# Interface changes in an antibody Fv against ClpS

The target is the ATP-dependent Clp protease adapter protein ClpS from *Hyella patelloides*.

Target sequence: MTLGTSIAKKSSTSTIRKPAPRYKVLLHNDDFNSMEYVVETLMKTVSGMTQPQAVNIMMETHNSGVGLVITCALEHAEFYCETLCNHGLTSTIEPDE

Starting Fv, with heavy (H:) and light (L:) chains each numbered sequentially: VH: QVQLVQSGAEVKKPGASVKVSCKASGYTEDYVFGHWVRQAPGQGLEYMGWILLTYGKPNYAQKFQGRVTMTRDTSISTVYMEVRRLRSDDTAVYYCATGLSELSVWGQGTLVTVSS VL: DIVMTQSPSSLSASVGDRVTITCRASQNIRNRLHWYQHEPGKAPKLLIYAASSLQGGVTSRFSGSGSGTDFTLTISTLQPEDFATYYCLQTASNIRTFGGGTKVDIK

Backbone model:
């Protein structure tokens, strides 16, 4: 008797119907920090962020007034937001609807 | 591990233009902020401005606004810096440089001589 | 622009001397200050970044200190190869500015 697609697989997939709420970490434009400092701080704060990714976020923030840093679970979003603010950047979080 | 190689020395007359190139090799993904610095004979280092390669966005020091143009060609990892309406006091060695916060990697320099 | 005042403009010293060079920023730049060595005919060389961090491959005879507005480069034991001009650079703003430079002549 073969359970090729185990009930555990189906259960895993089915039980993720309502995943934990996710939050956007936002960066807001400021005129006090250099573009390179923003890029450096993003890379040091967000694990695995590459320089091209950080540059894109910095430019989005500069051009639009706000940039999306990452979308993640609330605990991580609060950590990233607090860390960015502690480095002199302006950051907020909001639910990812 | 990025290396920057600049175009060769140039001799120009007053009123002409010069365009210096800076080509990255090696780990070219690190060539993102293209800075330009010059040194006139007997003078200190003078910061000219920078260009963000991926967006082509230049930012010029006030002294160079209106006479300097920085452009790039991302397909060959190259930045160009052009000085127009050259004067004798534009005689200098021109350097390109890159780095995230500091200028850690430099080109070899390009001597531009402006003489009549 | 942020003005960087570097002193002295020149000095003479003997091999083995301790040399101290200073830069003062016109406003608080935190630790966004870097030190370069420059010989004519060569590209400038980064020695110290972020006020006090030694660049890889640079001899530990060089050290940097300071934060905010006042910064110091120290050469602990001057060597013949240290004959050069030294510059500070601020990167707190999008447009960088160099100090005026300090020429170190070996007696």

All structures and binding effects described here are computational predictions, not experimental measurements.

## CDR contacts along the target helices

Mutant 1 changes H:serine 101 to alanine and L:arginine 32 to lysine, and ranks far worse than the starting design, which serves as the reference. In the reference, H:Ser101 hydrogen-bonds to target Glu40, while L:Arg32 forms a salt bridge with that glutamate and rests against target Tyr37. The mutant has no reliable pose, but disturbing both partners of one carboxylate is a plausible cause.

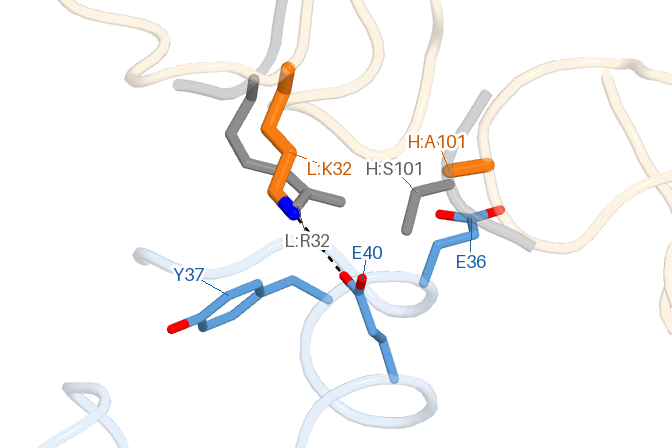
L:arginine 32 to lysine and H:serine 101 to alanine, with old side chains in gray, new ones in orange, and target Glu36, Tyr37 and Glu40 in blue. Each close-up shows one of several predicted models, with close polar atoms joined by dashes; the text counts only contacts that most of the models share.

Mutant 2, H:tyrosine 55 to phenylalanine with L:arginine 30 to glycine, is predicted to be very damaging. H:Tyr55 normally lies against target Val55 and Met59 and hydrogen-bonds to Asn56, and L:Arg30 engages target Asn33 and Tyr37. The changes delete a hydroxyl and an entire side chain, and the uncertain model cannot separate their effects.

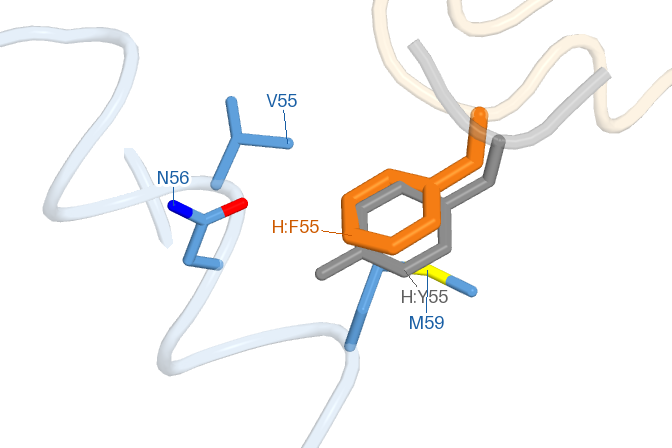
H:tyrosine 55 to phenylalanine, beside target Val55, Asn56 and Met59.

In mutant 3, changing only L:arginine 32 to tyrosine is expected to reduce affinity sharply. No dependable complex emerges. A rigid, neutral ring presumably cannot replace the flexible, positive side chain that reaches from CDR-L1 to target Tyr37 and Glu40.

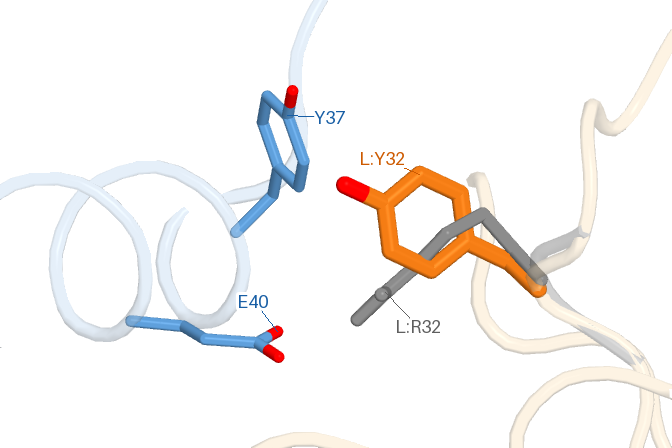
L:arginine 32 to tyrosine, overlaid on the reference pose near target Tyr37 and Glu40.

Mutant 4 combines H:aspartate 30 to serine with L:arginine 32 to lysine and is predicted to be tolerated, ranking level with the reference, which is kept. Either residue at H:30 only grazes target Gln51. L:Lys32 stays against target Tyr37 without the Glu40 salt bridge, and L:Arg30 leaves Tyr37. New contacts may compensate: H:Phe33 with target Val39, H:His35 with target Glu36, and H:Thr54 with target Val55. Tolerance of lysine here suggests that losing H:Ser101 contributes to the result in mutant 1.

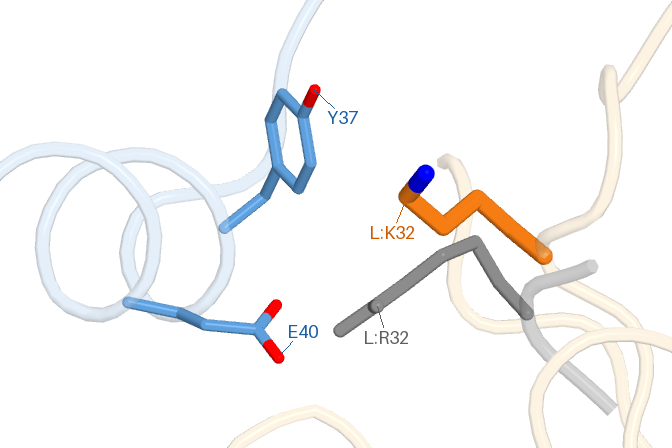
L:arginine 32 to lysine, next to target Tyr37 and Glu40.

Mutant 5 changes H:leucine 100 to valine and L:arginine 32 to serine, a pair expected to hurt severely. H:Leu100 in CDR-H3 contacts target Val39 in the reference. The mutant cannot be placed reliably, but valine may fall short of that surface, and serine has neither the reach nor the charge of arginine.

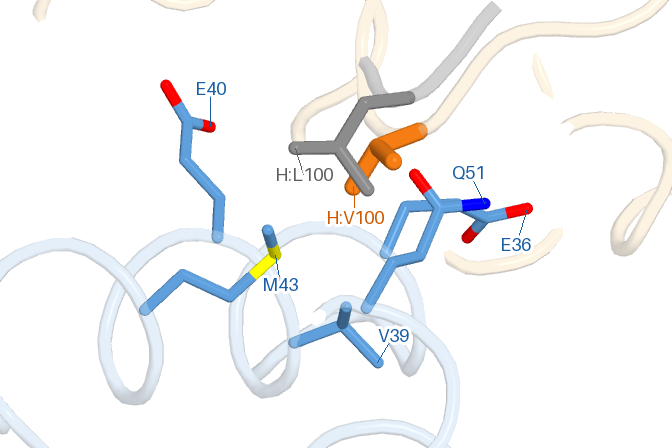
H:leucine 100 to valine, with target Glu36, Val39, Glu40, Met43 and Gln51.

With H:lysine 57 to threonine and L:asparagine 94 to glutamine, mutant 6 ranks worse. In the reference, H:Lys57 lies along target Met35 and Met59, while L:Asn94 touches target Ser34 and hydrogen-bonds to the Met35 backbone. An extra methylene could misalign that bond, although the pose is uncertain and neither change is isolated.

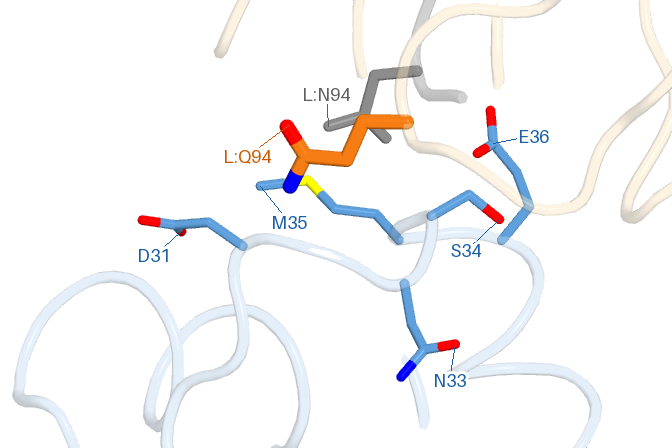
L:asparagine 94 to glutamine, near target Asp31, Asn33, Ser34, Met35 and Glu36.

## Around target Val39, Glu40 and Val55

Mutant 7, H:serine 101 to threonine plus L:serine 93 to aspartate, is predicted to be very harmful and gives no trustworthy pose. The added methyl may crowd the hydrogen bond from H:101 to target Glu40. L:Ser93 only brushes target Ser34, but a negative charge there may be unwelcome near this acidic stretch.

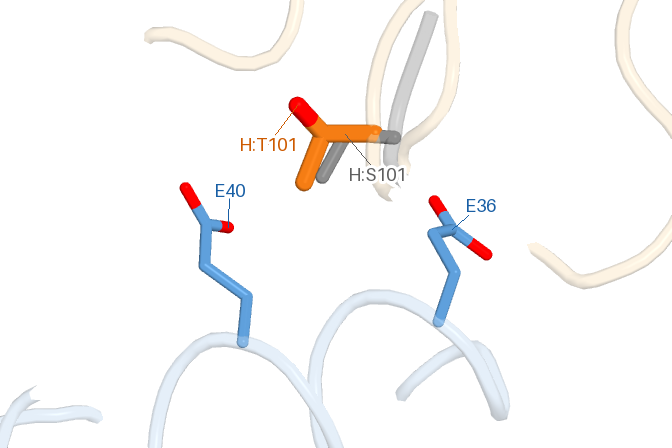
H:serine 101 to threonine, beside target Glu36 and Glu40.

The single change in mutant 8, H:leucine 100 to glutamine, is expected to reduce affinity. Its contacts cannot be assigned with confidence. Since leucine sits against target Val39, the likely explanation is that a polar amide suits this hydrophobic spot poorly.

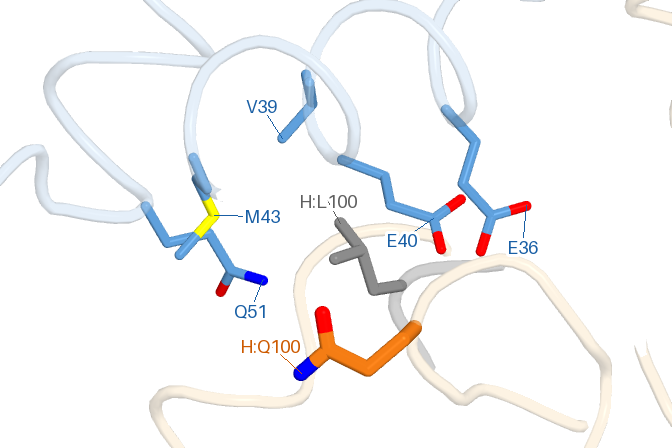
H:leucine 100 to glutamine, among target Glu36, Val39, Glu40, Met43 and Gln51.

Mutant 9 changes L:arginine 32 to asparagine and L:serine 93 to threonine, and ranks far worse, with its placement unresolved. Short, neutral asparagine cannot form the salt bridge to target Glu40. Given the marginal contact at L:93, the arginine loss is the likelier cause.

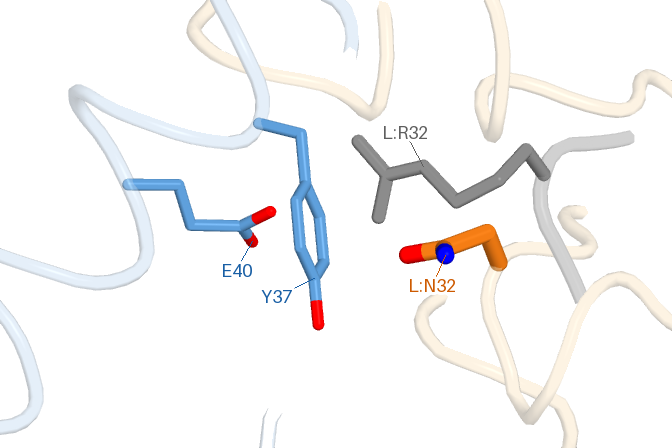
L:arginine 32 to asparagine, with target Tyr37 and Glu40.

In mutant 10, H:valine 32 to leucine and H:tyrosine 55 to asparagine are together predicted to be highly damaging. No reliable structure results. Leucine may be too large where H:Val32 meets target Gln51, and asparagine lacks the ring that covers target Val55 and Met59.

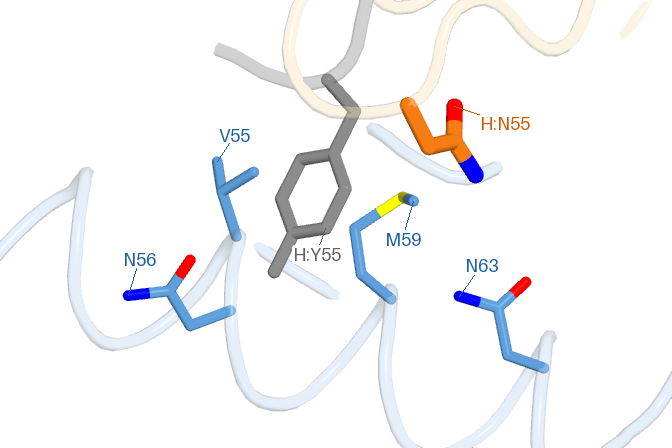
H:tyrosine 55 to asparagine, near target Val55, Asn56, Met59 and Asn63.

## Target Glu36 and the surrounding surface

Mutant 11 changes H:glycine 99 to isoleucine and H:leucine 100 to tryptophan, and is expected to enhance affinity. H:Gly99 has no steady target contact, whereas H:Ile99 lightly touches target Glu36. H:Trp100 keeps the contact with target Val39, extends over Glu40 and Met43, and makes a backbone hydrogen bond to Glu36. Elsewhere, H:Phe33 reaches target Val39 and H:His35 bonds to target Glu36, while L:Arg30 loses target Tyr37. Broader packing or a less flexible CDR-H3 could explain the gain. Both changes carry forward in the new reference.

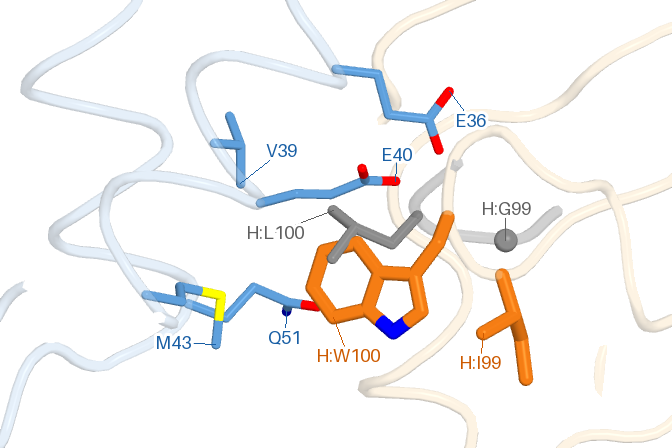
H:leucine 100 to tryptophan and H:glycine 99 to isoleucine, with target Glu36, Val39, Glu40, Met43 and Gln51.

Mutant 12 adds H:valine 32 to histidine and L:arginine 96 to lysine, and ranks worse than this reference. H:His32 replaces packing against target Gln51 with hydrogen bonds, H:Thr54 gains contacts with target Gln51 and Pro52, and L:Lys96 preserves the salt bridge to target Glu36. However, the bonds from H:His35 to target Glu36 and from H:Tyr55 to target Asn56 disappear, and these losses may outweigh the gains.

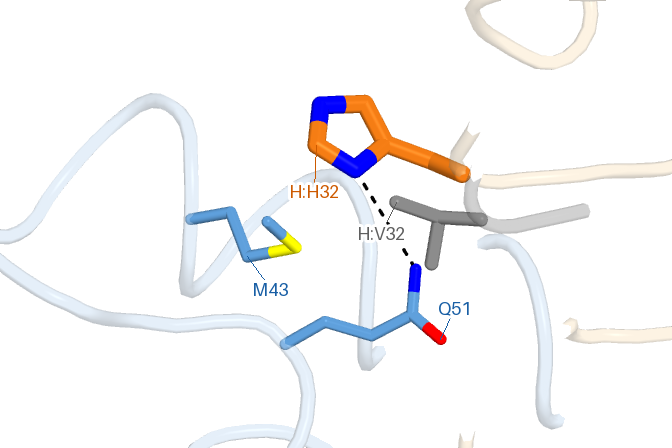
H:valine 32 to histidine, with the old binder overlaid on the new pose near target Met43 and Gln51.

H:tyrosine 55 to lysine and L:arginine 32 to asparagine, combined in mutant 13, are expected to hurt greatly. The binding geometry is undetermined. Removing both the ring over target Val55 and Met59 and the positive charge near target Glu40 probably weakens separate parts of the interface at once.

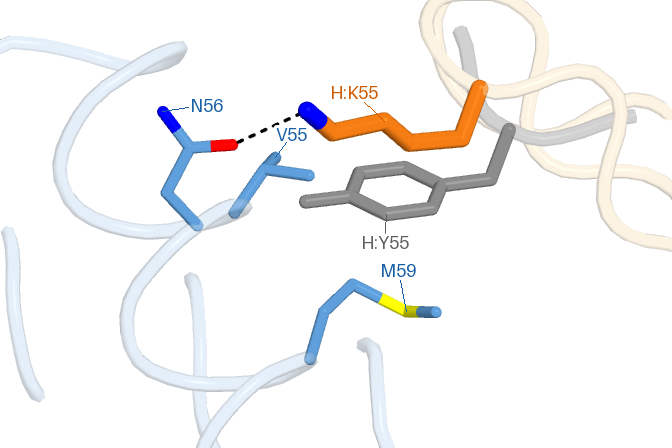
H:tyrosine 55 to lysine, beside target Val55, Asn56 and Met59.

Mutant 14 changes H:tryptophan 100 to leucine and L:arginine 96 to tyrosine, and is predicted to be strongly advantageous. H:Leu100 keeps the backbone bond to target Glu36 and lies against Glu36 and Glu40, giving up Val39 and Met43. In CDR-L3, L:Tyr96 replaces the salt bridge to target Glu36 with a hydrogen bond, and L:Arg32 gains a bond to target Asn33.

Tyrosine may satisfy the carboxylate at a lower desolvation cost than arginine, although neither change is tested alone. Tryptophan is evidently dispensable in this setting. This mutant, which retains H:Ile99, becomes the reference.

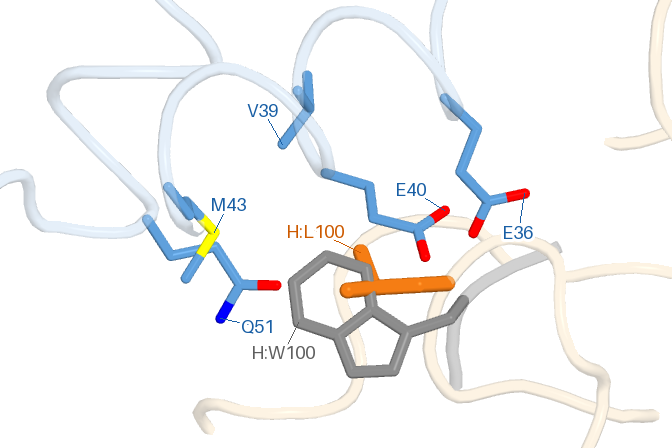
H:tryptophan 100 to leucine, among target Glu36, Val39, Glu40, Met43 and Gln51.

In mutant 15, H:histidine 35 to tryptophan with L:arginine 32 to serine ranks far worse. In the reference, H:His35 bonds to target Glu36, and L:Arg32 rests on target Tyr37 while hydrogen-bonding to it, to Asn33 and to the His87 backbone. The mutant lacks a credible pose, but serine is unlikely to span this network, and tryptophan may crowd the glutamate.

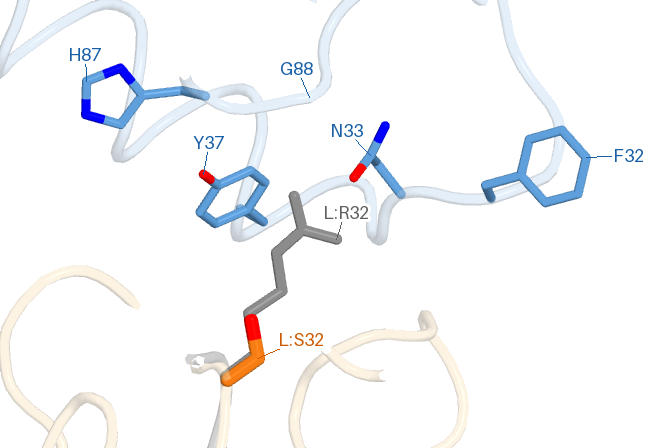
L:arginine 32 to serine, overlaid on the reference pose with target Phe32, Asn33, Tyr37, His87 and Gly88.

## The heavy-chain edge near target Gln51 and Met59

Mutant 16, H:glutamate 29 to threonine, is predicted to be harmless, ranking about the same, and is not carried forward. This CDR-H1 residue bonds to target Gln51 through its backbone in both designs, which may explain why the side chain matters little. L:Arg32 trades its bond to target Asn33 for a salt bridge with Glu40.

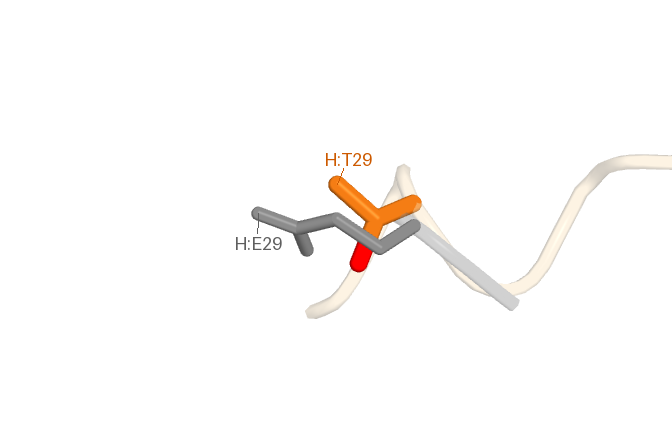
H:glutamate 29 to threonine, with no target residue close enough to be drawn.

Mutant 17 changes H:lysine 57 to isoleucine and is predicted to be helpful, becoming the reference. H:Lys57 lies against target Met35 and Met59, whereas H:Ile57 only skims Met59. H:Thr54 gains packing with target Val55 and L:Asn94 with target Met35, while H:Leu52 loses target Met59. These contacts do not clearly explain the gain, though removing a charge beside the methionines may contribute.

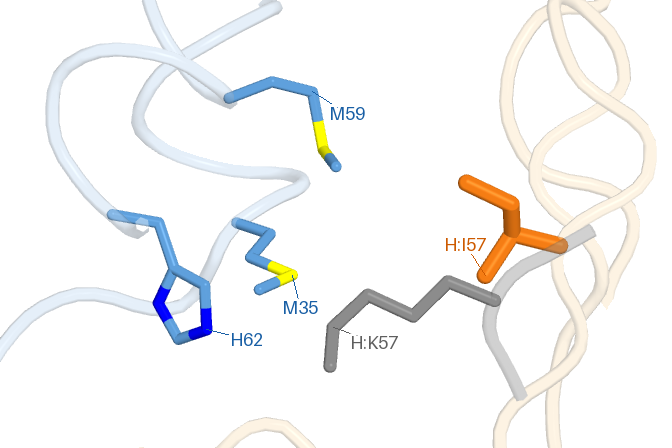
H:lysine 57 to isoleucine, near target Met35, Met59 and His62.

## The whole interface

Mutant 17 is the best design overall, ranking far better than the start with a confidently modelled interface. It carries H:lysine 57 to isoleucine, H:glycine 99 to isoleucine and L:arginine 96 to tyrosine.

Final Fv: VH: QVQLVQSGAEVKKPGASVKVSCKASGYTEDYVFGHWVRQAPGQGLEYMGWILLTYGIPNYAQKFQGRVTMTRDTSISTVYMEVRRLRSDDTAVYYCATILSELSVWGQGTLVTVSS VL: DIVMTQSPSSLSASVGDRVTITCRASQNIRNRLHWYQHEPGKAPKLLIYAASSLQGGVTSRFSGSGSGTDFTLTISTLQPEDFATYYCLQTASNIYTFGGGTKVDIK

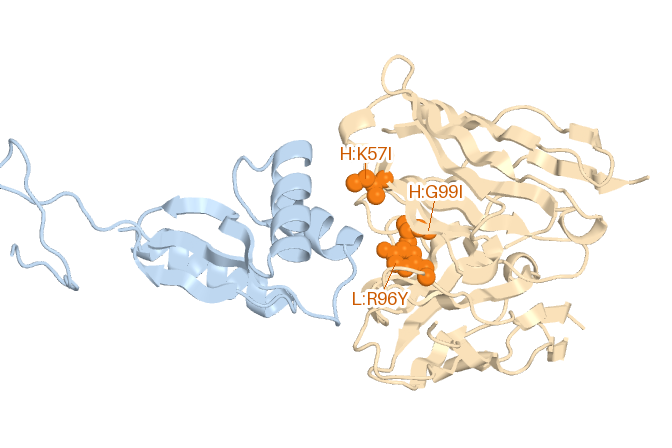
The final complex, with the target in pale blue, the binder in pale orange and side chains that differ from the start as orange spheres.

The predictions favor surrounding target Glu36 with hydrogen-bond donors: H:His35, L:Tyr96 and the backbone of H:100. A salt bridge there appears unnecessary. They also favor a hydrophobic CDR-H3, with isoleucine at H:99 and leucine or tryptophan at H:100.

Target Met35, Val39 and Val55 suit aromatic and aliphatic partners, supplied by H:Phe33, H:Trp50, H:Leu52 and H:Tyr55, which also bonds to target Asn56. Nearby, isoleucine is preferred to lysine at H:57, and L:Asn94 bonds to the target Met35 backbone. Around target Asn33 and Tyr37, the best design keeps long, positive side chains at L:30 and L:32.

The predictions argue most directly against tyrosine at L:32 and glutamine at H:100. Short, neutral residues at L:32 and replacements of H:Tyr55 or H:Ser101 also look unfavorable, though that evidence comes only from paired changes.